Researcher: The target is a DUF1822 family protein from Oscillatoriales, possibly just one domain of it: MEMKNMRSLLEKWANLEPQRCRYNSNETIEVLYKNQWHSVSQENPVRDGILIMALLEVGDERNYLYSIEKIPRPEANSDYDSEPQILVGVGMRDAWRSAEGENLASTVVELFLSEYLGCFARDN

The starting design is an 88-residue minibinder: MTREERKERLKQRLLELGAEAGLTERQAASFEEMTNDPLIMTYALRVVDLDPEGGAEKVAAIAVELIRQPNMVGVFLSLRALDYELMQ

Computed backbone of the complex, before any changes:
């Protein structure tokens, strides 16, 4: 499965949840964290950290369990995946949402999309 | 076979096993929702890869027991623990 472009994911999020992810002028996209809007358009570790912390903030508001995991390469199966897989999940006992991907930041954005509107075809 | 194809085959196998478990209508819906969760299915697939002859039945048994409560997070935690145990 190919990873989707981060810009495309952020645009979809901004269209679906403008109270948390929004456009700014010149196609800059911002995410709400600690009641302040932060630019997340530029690819760098600070942007990634803001996305991760925004997820944790939502988890804390809802009193959810959250999990961020990186799958190690299976022993003796060297020709399986060439890259580790990222798994992110949020939920409580009877309500759970998760996403997987090759990159933590984009996987977090996919989880936000899954949590709010089910933008991926996993419902069927 | 691709990873996505292996996950789909496992999903169908789990749905067959779950259908035999005598779940209520609500429990069966939750079981099916479990088979669509990426994190749970990743650990389910890892368990099956490490135990091809009995892994699917073990996954289904754990899932059925915890869905009856219900406890979807418990399924995730149990399959992760089982994956870790099998890697030993």
């Amino acid at each position: 499965m190919e990873m989707k472009n981060m810009r495309s994911l952020l645009e979809k999020w901004a269209n679906l949840e403008p109270q948390r992810c929004r456009y700014n002028s010149n196609e800059t996209i911002e995410v709400l964290y600690k009641n302040q809007w932060h630019s997340v358009s530029q690819e760098n570790p600070v942007r990634d950290g803001i996305l991760i912390m925004a997820l944790l903030e939502v988890g804390d508001e809802r009193n959810y369990l959250y999990s961020i995991e990186k799958i190690p390469r299976p022993e003796a199966n060297s020709d399986y995946d060439s890259e580790p897989q990222i798994l992110v999940g949020v939920g409580m006992r009877d309500a759970w949402r998760s996403a997987e991907g090759e990159n933590l930041a984009s996987t977090v954005v996919e989880l936000f999309l899954s949590e709010y509107l089910g933008c991926f075809a996993r419902d069927n | 076979m691709t990873r996505e194809e292996r996950k789909e085959r496992l999903k169908q196998r789990l749905l067959e096993l779950g259908a035999e478990a005598g779940l209520t209508e609500r429990q069966a819906a939750s079981f099916e929702e479990m088979t669509n969760d990426p994190l749970i299915m990743t650990y389910a697939l890892r368990v099956v890869d490490l135990d091809p002859e009995g892994g699917a039945e073990k996954v289904a048994a754990i899932a059925v027991e915890l869905i009856r409560q219900p406890n979807m997070v418990g399924v995730f935690l149990s399959l992760r623990a089982l994956d870790y145990e099998l890697m030993q």

What is the site like?

Modeller: It is a sheet face with neighbouring loops. The target's strands present residues such as L65, S67, E69, L87, W96, S98 and E100, while its loops supply I71 to P74, R93 and D94. The starting design has no reliable placement on the target. All the structures and outcomes we discuss are model predictions, plausible but untested by experiment.

Researcher: With that design as the baseline, what does Y43K+V73I do, in binder helices 3 and 5?

Modeller: This variant is predicted to bind worse. It trades an aromatic ring for a positive charge and enlarges a branched side chain. Neither design settles into a trustworthy pose, so contacts cannot explain the drop.

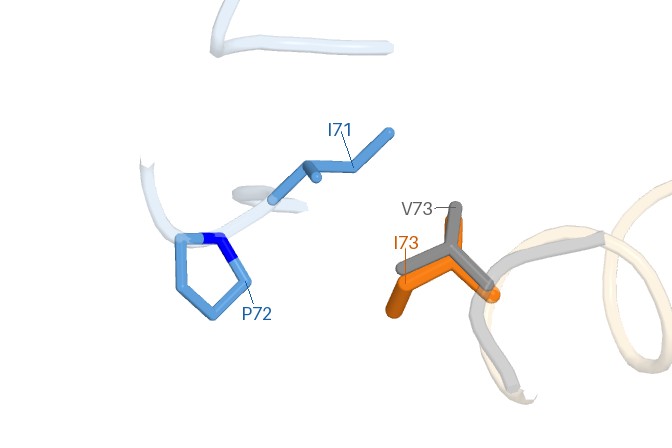
V73I near target I71 and P72, with the old binder overlaid on the new pose, the old side chain gray, the new one orange and target residues blue. Each close-up shows one of several predicted models, with close polar atoms joined by dashes; only those that persist from model to model count as bonds in the text.

Researcher: And D37Q+R46Y, in a loop and helix 3?

Modeller: It is a poorer predicted binder. Two charges give way to an amide and an aromatic ring, but the placement stays uncertain, and we cannot separate their effects.

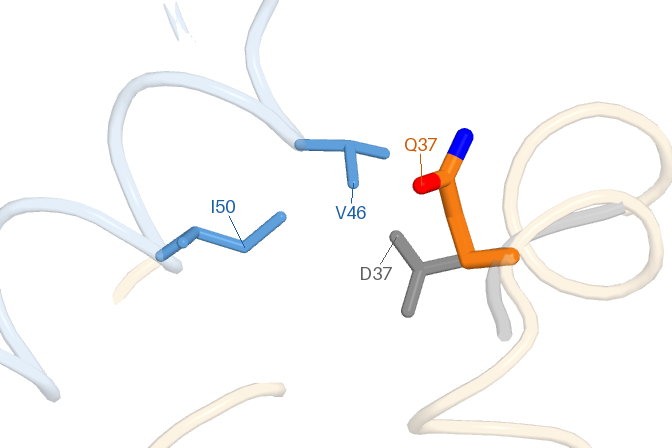
D37Q near target V46 and I50, with the old binder overlaid on the new pose.

Researcher: What about R3K+F76S, in helices 1 and 5?

Modeller: The pair is predicted to impair binding. Lysine keeps the positive charge, whereas serine gives up a large nonpolar surface. There is no dependable interface against which to judge either.

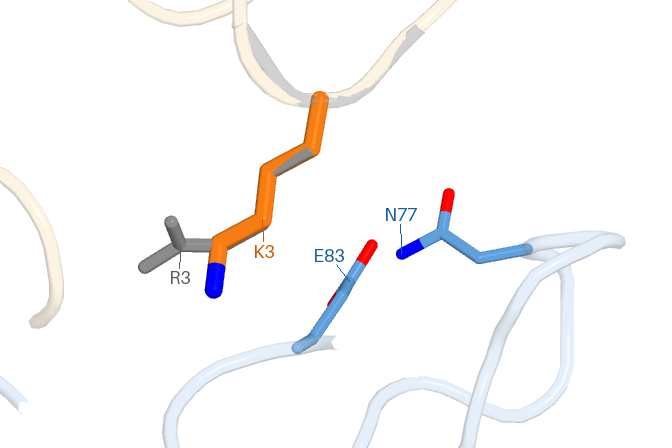
R3K near target N77 and E83, with the old binder overlaid on the new pose.

Researcher: How does Y43L+F76L fare?

Modeller: It is predicted to bind worse. Both helical positions stay hydrophobic but lose their rings, and the binder still finds no definite position.

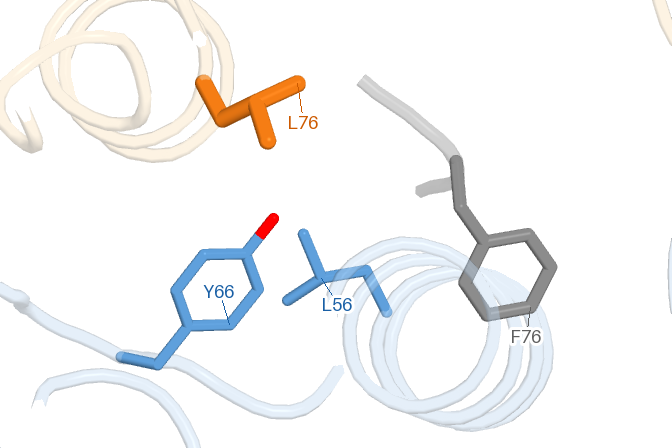
F76L near target L56 and Y66, with the old binder overlaid on the new pose.

Researcher: What happens with R3Y+N71G?

Modeller: These replacements are predicted to be damaging. Helix 1 exchanges a charge for a ring, and glycine can loosen the loop before helix 5. With the docking unresolved, the cause is unknown.

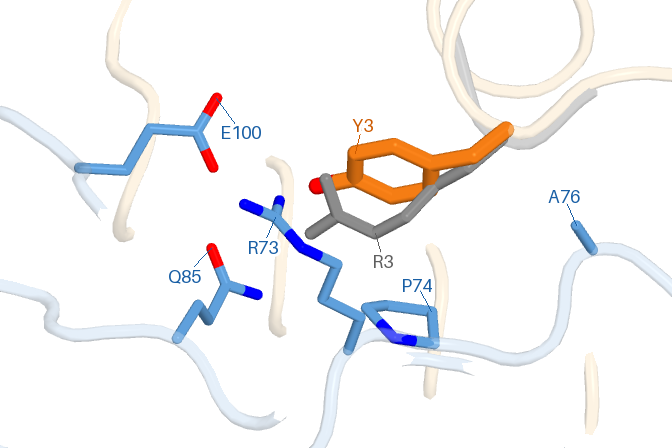
R3Y near target R73, P74 and E100, with the old binder overlaid on the new pose.

Researcher: And N71Q+R80H?

Modeller: That makes a poorer predicted binder. The loop amide gets longer, and helix 5 swaps arginine for a shorter, mostly neutral histidine. Again, no contacts are firm enough to interpret.

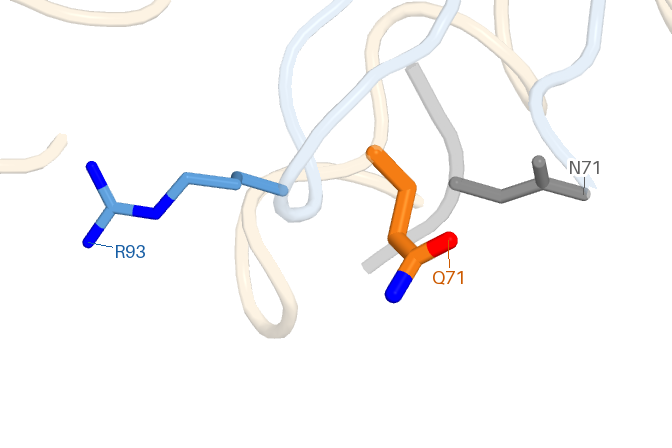
N71Q near target R93.

Researcher: What does R3S+D37M give?

Modeller: It is predicted to impair binding. Helix 1 loses a positive charge and a loop acid turns hydrophobic, without establishing a pose. The starting design remains the baseline.

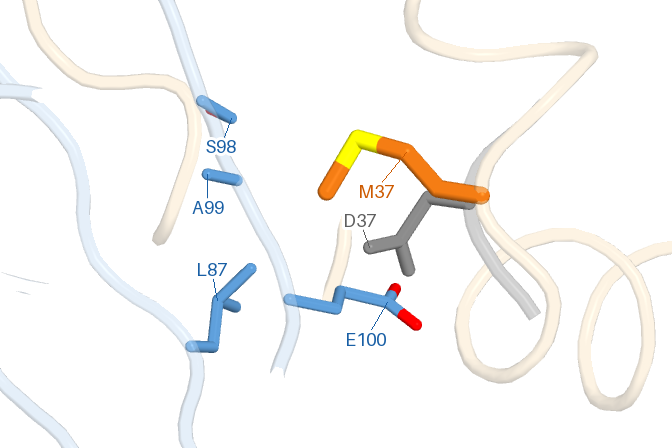
D37M near target L87, S98, A99 and E100, with the old binder overlaid on the new pose.

Researcher: How about E33V+L39M, in helices 2 and 3?

Modeller: This variant is predicted to bind far better, and becomes the baseline. The binder now has a defined pose. Its M39 lies against target E69, L87, W96 and S98, and its backbone hydrogen-bonds to S98. Methionine is unbranched and more flexible than leucine, which may help it fit across the sheet. Binder V33 makes no lasting contact, but could act indirectly, so the credit belongs to the pair.

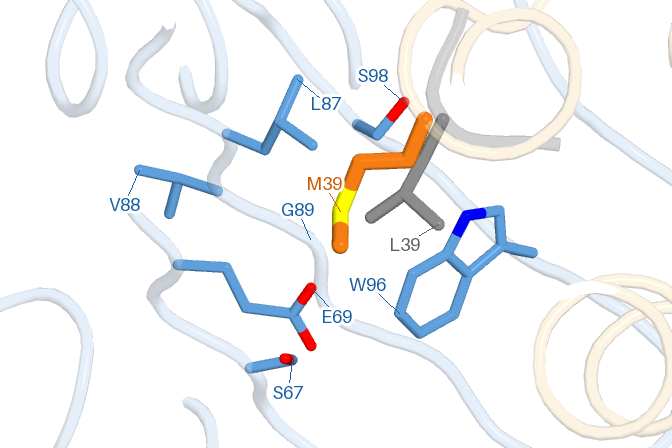
L39M among target E69, L87, W96 and S98.

Researcher: What comes of M39N+D49Q, both in helix 3?

Modeller: It is a much poorer predicted binder, and the pose becomes uncertain again. Binder D49 has no stable contact in the baseline, whereas M39 covers target L87 and W96. A short, polar asparagine probably suits that nonpolar patch badly, though D49Q may contribute.

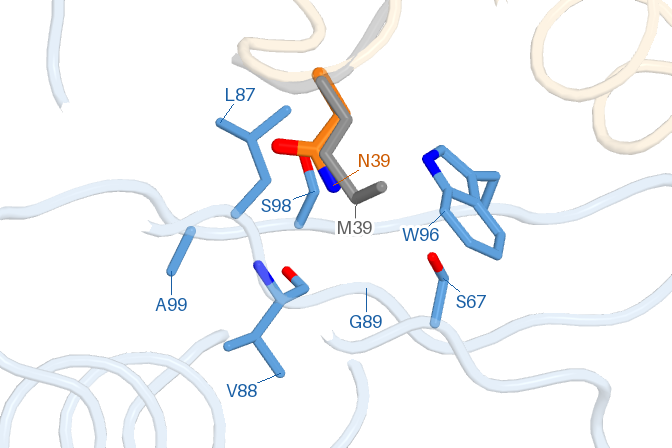
M39N near target L87, W96 and S98.

Researcher: And M39Q+R46L?

Modeller: Those are predicted to be severely damaging, with no clear pose left. Glutamine approaches methionine in length but ends in a polar amide, which suggests that reach alone is insufficient beside target L87 and W96. Leucine also replaces the arginine that rests on target I71, so either replacement could be responsible.

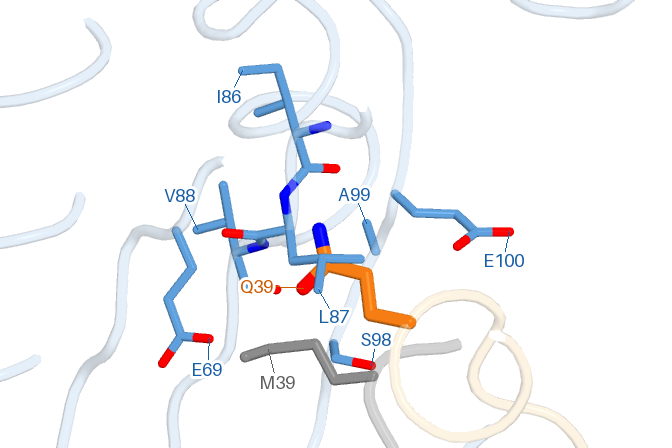
M39Q near target E69, L87 and S98, with the variant overlaid on the baseline pose.

Researcher: What about F76W+R80L, a turn apart in helix 5?

Modeller: The variant is predicted to bind far worse and loses its defined placement. In the baseline, binder F76 sits against target S67 and W96, while binder R80 forms a salt bridge with target E69. Leucine cannot pair with that acid, and tryptophan may be too bulky for the phenylalanine's space.

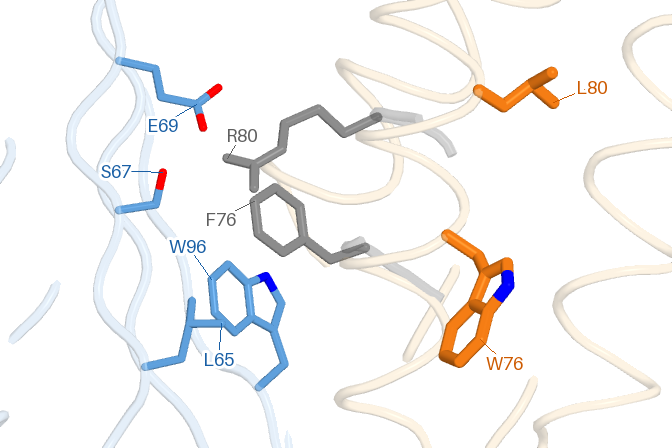
F76W+R80L near target L65, S67, E69 and W96, with the variant overlaid on the baseline pose.

Researcher: How does P38V+F76M do?

Modeller: It is predicted to impair binding greatly, leaving the pose in doubt. Binder P38 begins helix 3 and nestles against target S98, A99 and E100. Valine may start that helix less well, while methionine lacks the flat ring that binder F76 offers to target W96. We cannot tell which matters more.

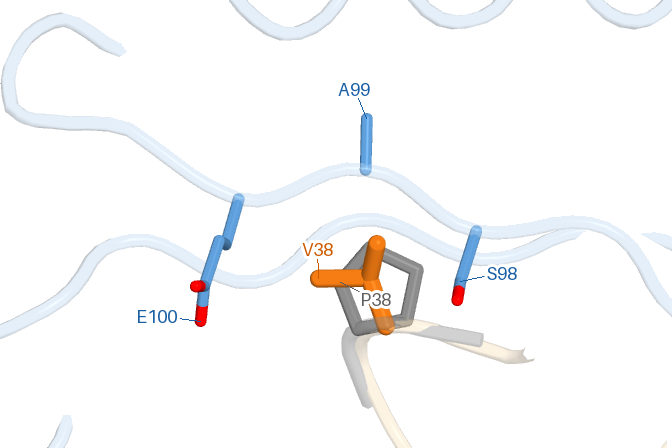
P38V near target S98, A99 and E100.

Researcher: And R6N+P70A, in helix 1 and the loop before helix 5?

Modeller: This is a better predicted binder, and both replacements enter the baseline. Binder position 6 makes no consistent contact before or after. At binder position 70, both residues lean on target D94, but alanine adds a hydrogen bond between the two backbones. Unlike proline, it has a backbone NH and allows more conformations, which could explain the gain, although R6N is not ruled out.

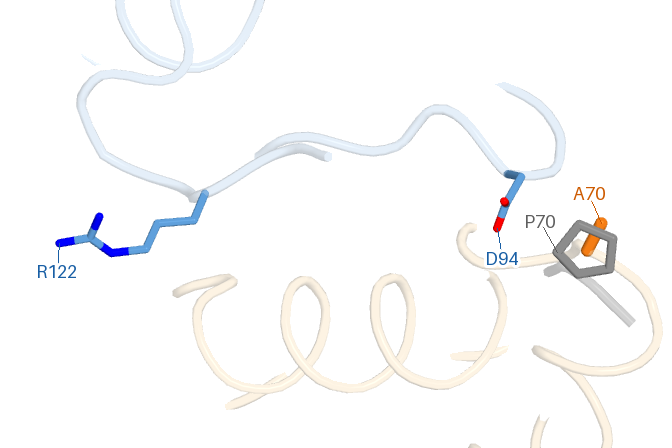
P70A near target D94 and R122.

Researcher: What does S30N+M39F do, in helices 2 and 3?

Modeller: It is predicted to bind much worse. Binder F39 keeps methionine's contacts with target L87, W96 and S98, including the backbone hydrogen bond, and also reaches S67, E69, V88 and G89. But binder P38 loses its hold on target S98 and A99, so the rigid ring may displace the start of the helix. Position 30 also loses a glancing contact with target D94. Wider contact at one residue, and even the loss of a like-charge approach between binder E4 and target E100, evidently do not compensate.

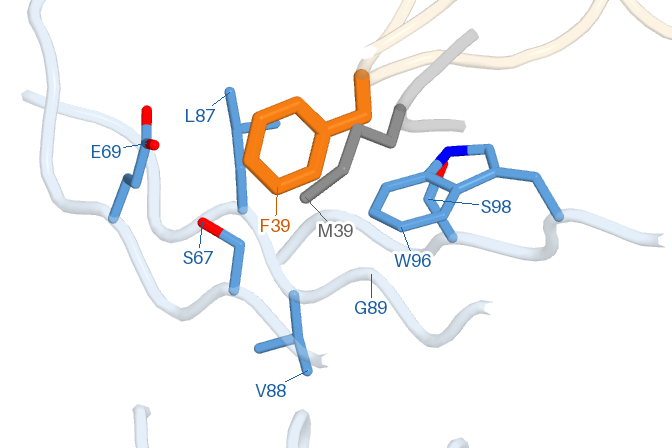
M39F among target S67, E69, L87, W96 and S98.

Researcher: What about R46Y+D83Y, in helices 3 and 5?

Modeller: The pair is predicted to improve binding and is carried forward. Binder R46 only grazes target I71 and P72, whereas Y46 lies against I71, R73 and P74. Binder D83 has no regular partner, but Y83 meets target I71 and P72 and hydrogen-bonds to the P72 backbone. Binder T42, L50 and Y84 also gain contacts with this loop, and binder E4 no longer sits close to target E100.

Aromatic rings plausibly suit the loop's isoleucine and prolines. R46Y also appears in the earlier, poorer predicted binder with D37Q, so its value may depend on its partner or on an established pose.

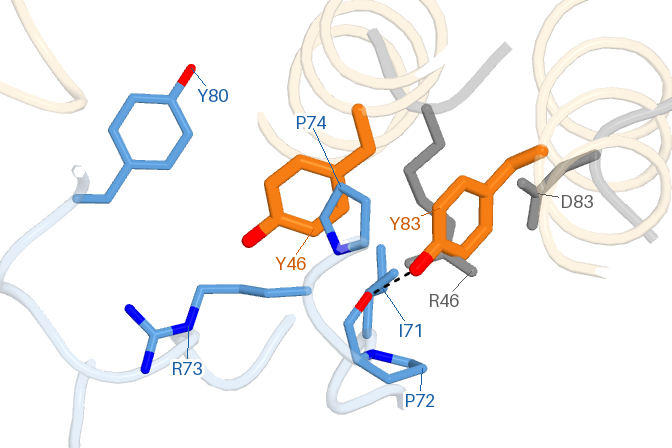
R46Y+D83Y beside target I71, P72, R73 and P74.

Researcher: And M1W+D49S, at the N-terminus and in helix 3?

Modeller: This variant is predicted to be damaging. Binder M1 brushes target Y80 and binder D49 brushes target P74, and neither replacement keeps its contact. Binder T42 moves from target I71 to P74, binder L50 leaves P74, and binder D37 loses a hydrogen bond to target W96. Binder R3 and M39 gain contacts with target E75 and G89 respectively, but the overall pattern suggests a less favourable seating.

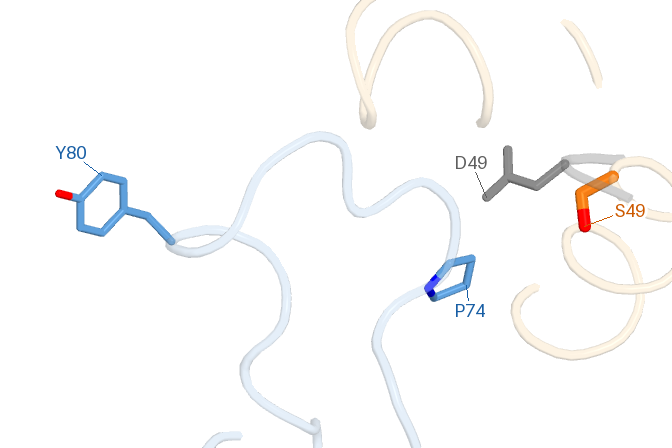
D49S near target P74 and Y80.

Researcher: How does D49A+R80Y fare?

Modeller: It is a far poorer predicted binder. Tyrosine only skims target E69, where binder R80 makes a salt bridge, and alanine gives up the light touch on target P74. Although binder M39 gains target G89, binder L50 leaves P74, and binder A70 and M72 lose a contact and a backbone hydrogen bond, respectively, with target D94. The missing charge pair is a likely cause, consistent with the R80L variant, though neither isolates it.

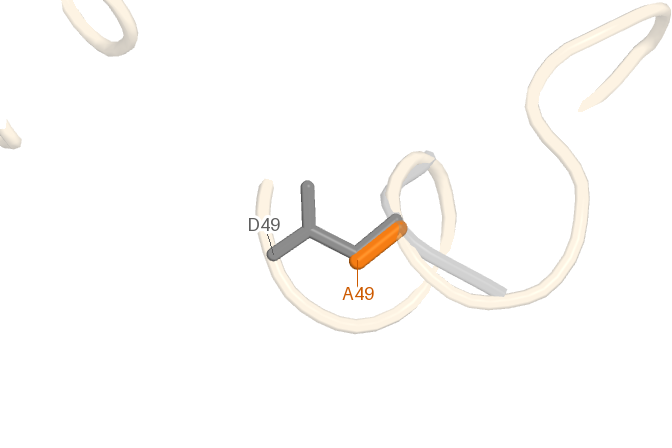
D49A, with the old binder overlaid on the new pose and no target residue close enough to be drawn.

Researcher: Which design comes out best overall?

Modeller: The one carrying R6N+E33V+P70A+L39M+R46Y+D83Y, which has a confidently modelled interface and is predicted to bind far better than the start: MTREENKERLKQRLLELGAEAGLTERQAASFEVMTNDPMIMTYALYVVDLDPEGGAEKVAAIAVELIRQANMVGVFLSLRALYYELMQ

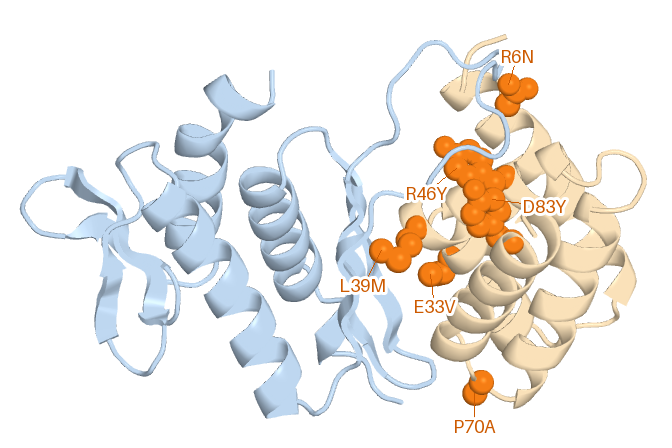
The final complex, with the target pale blue, the binder pale orange and side chains that differ from the start as orange spheres.

Researcher: So what does this target want from a binder?

Modeller: The predictions favor nonpolar cover over the sheet, supplied by binder helices 3 and 5. Binder M39, I40, M72, V73 and F76 gather around target W96, with M39 also reaching L87. Binder P38 fits against target S98 to E100, and binder L77 meets target L65.

They also favor polar partners around that core. Binder R80 and K7 form salt bridges with target E69 and E100 respectively, binder Y43 hydrogen-bonds to E69, and binder D37 to target W96 and S98. The backbone at binder M72 and V73 bonds to target R93 and D94. Nearby, binder A70 touches D94, though its own hydrogen bond is absent from the final model. The target's I71 to P74 loop appears to suit tyrosines at binder 46 and 83, supported by T42, L50, Y84 and M87.

The predictions argue against amides or a rigid ring at binder 39, against giving up the positive charge at 80, and against disturbing P38, F76 or the peripheral D49. Since every variant changes two residues, these preferences remain inferences.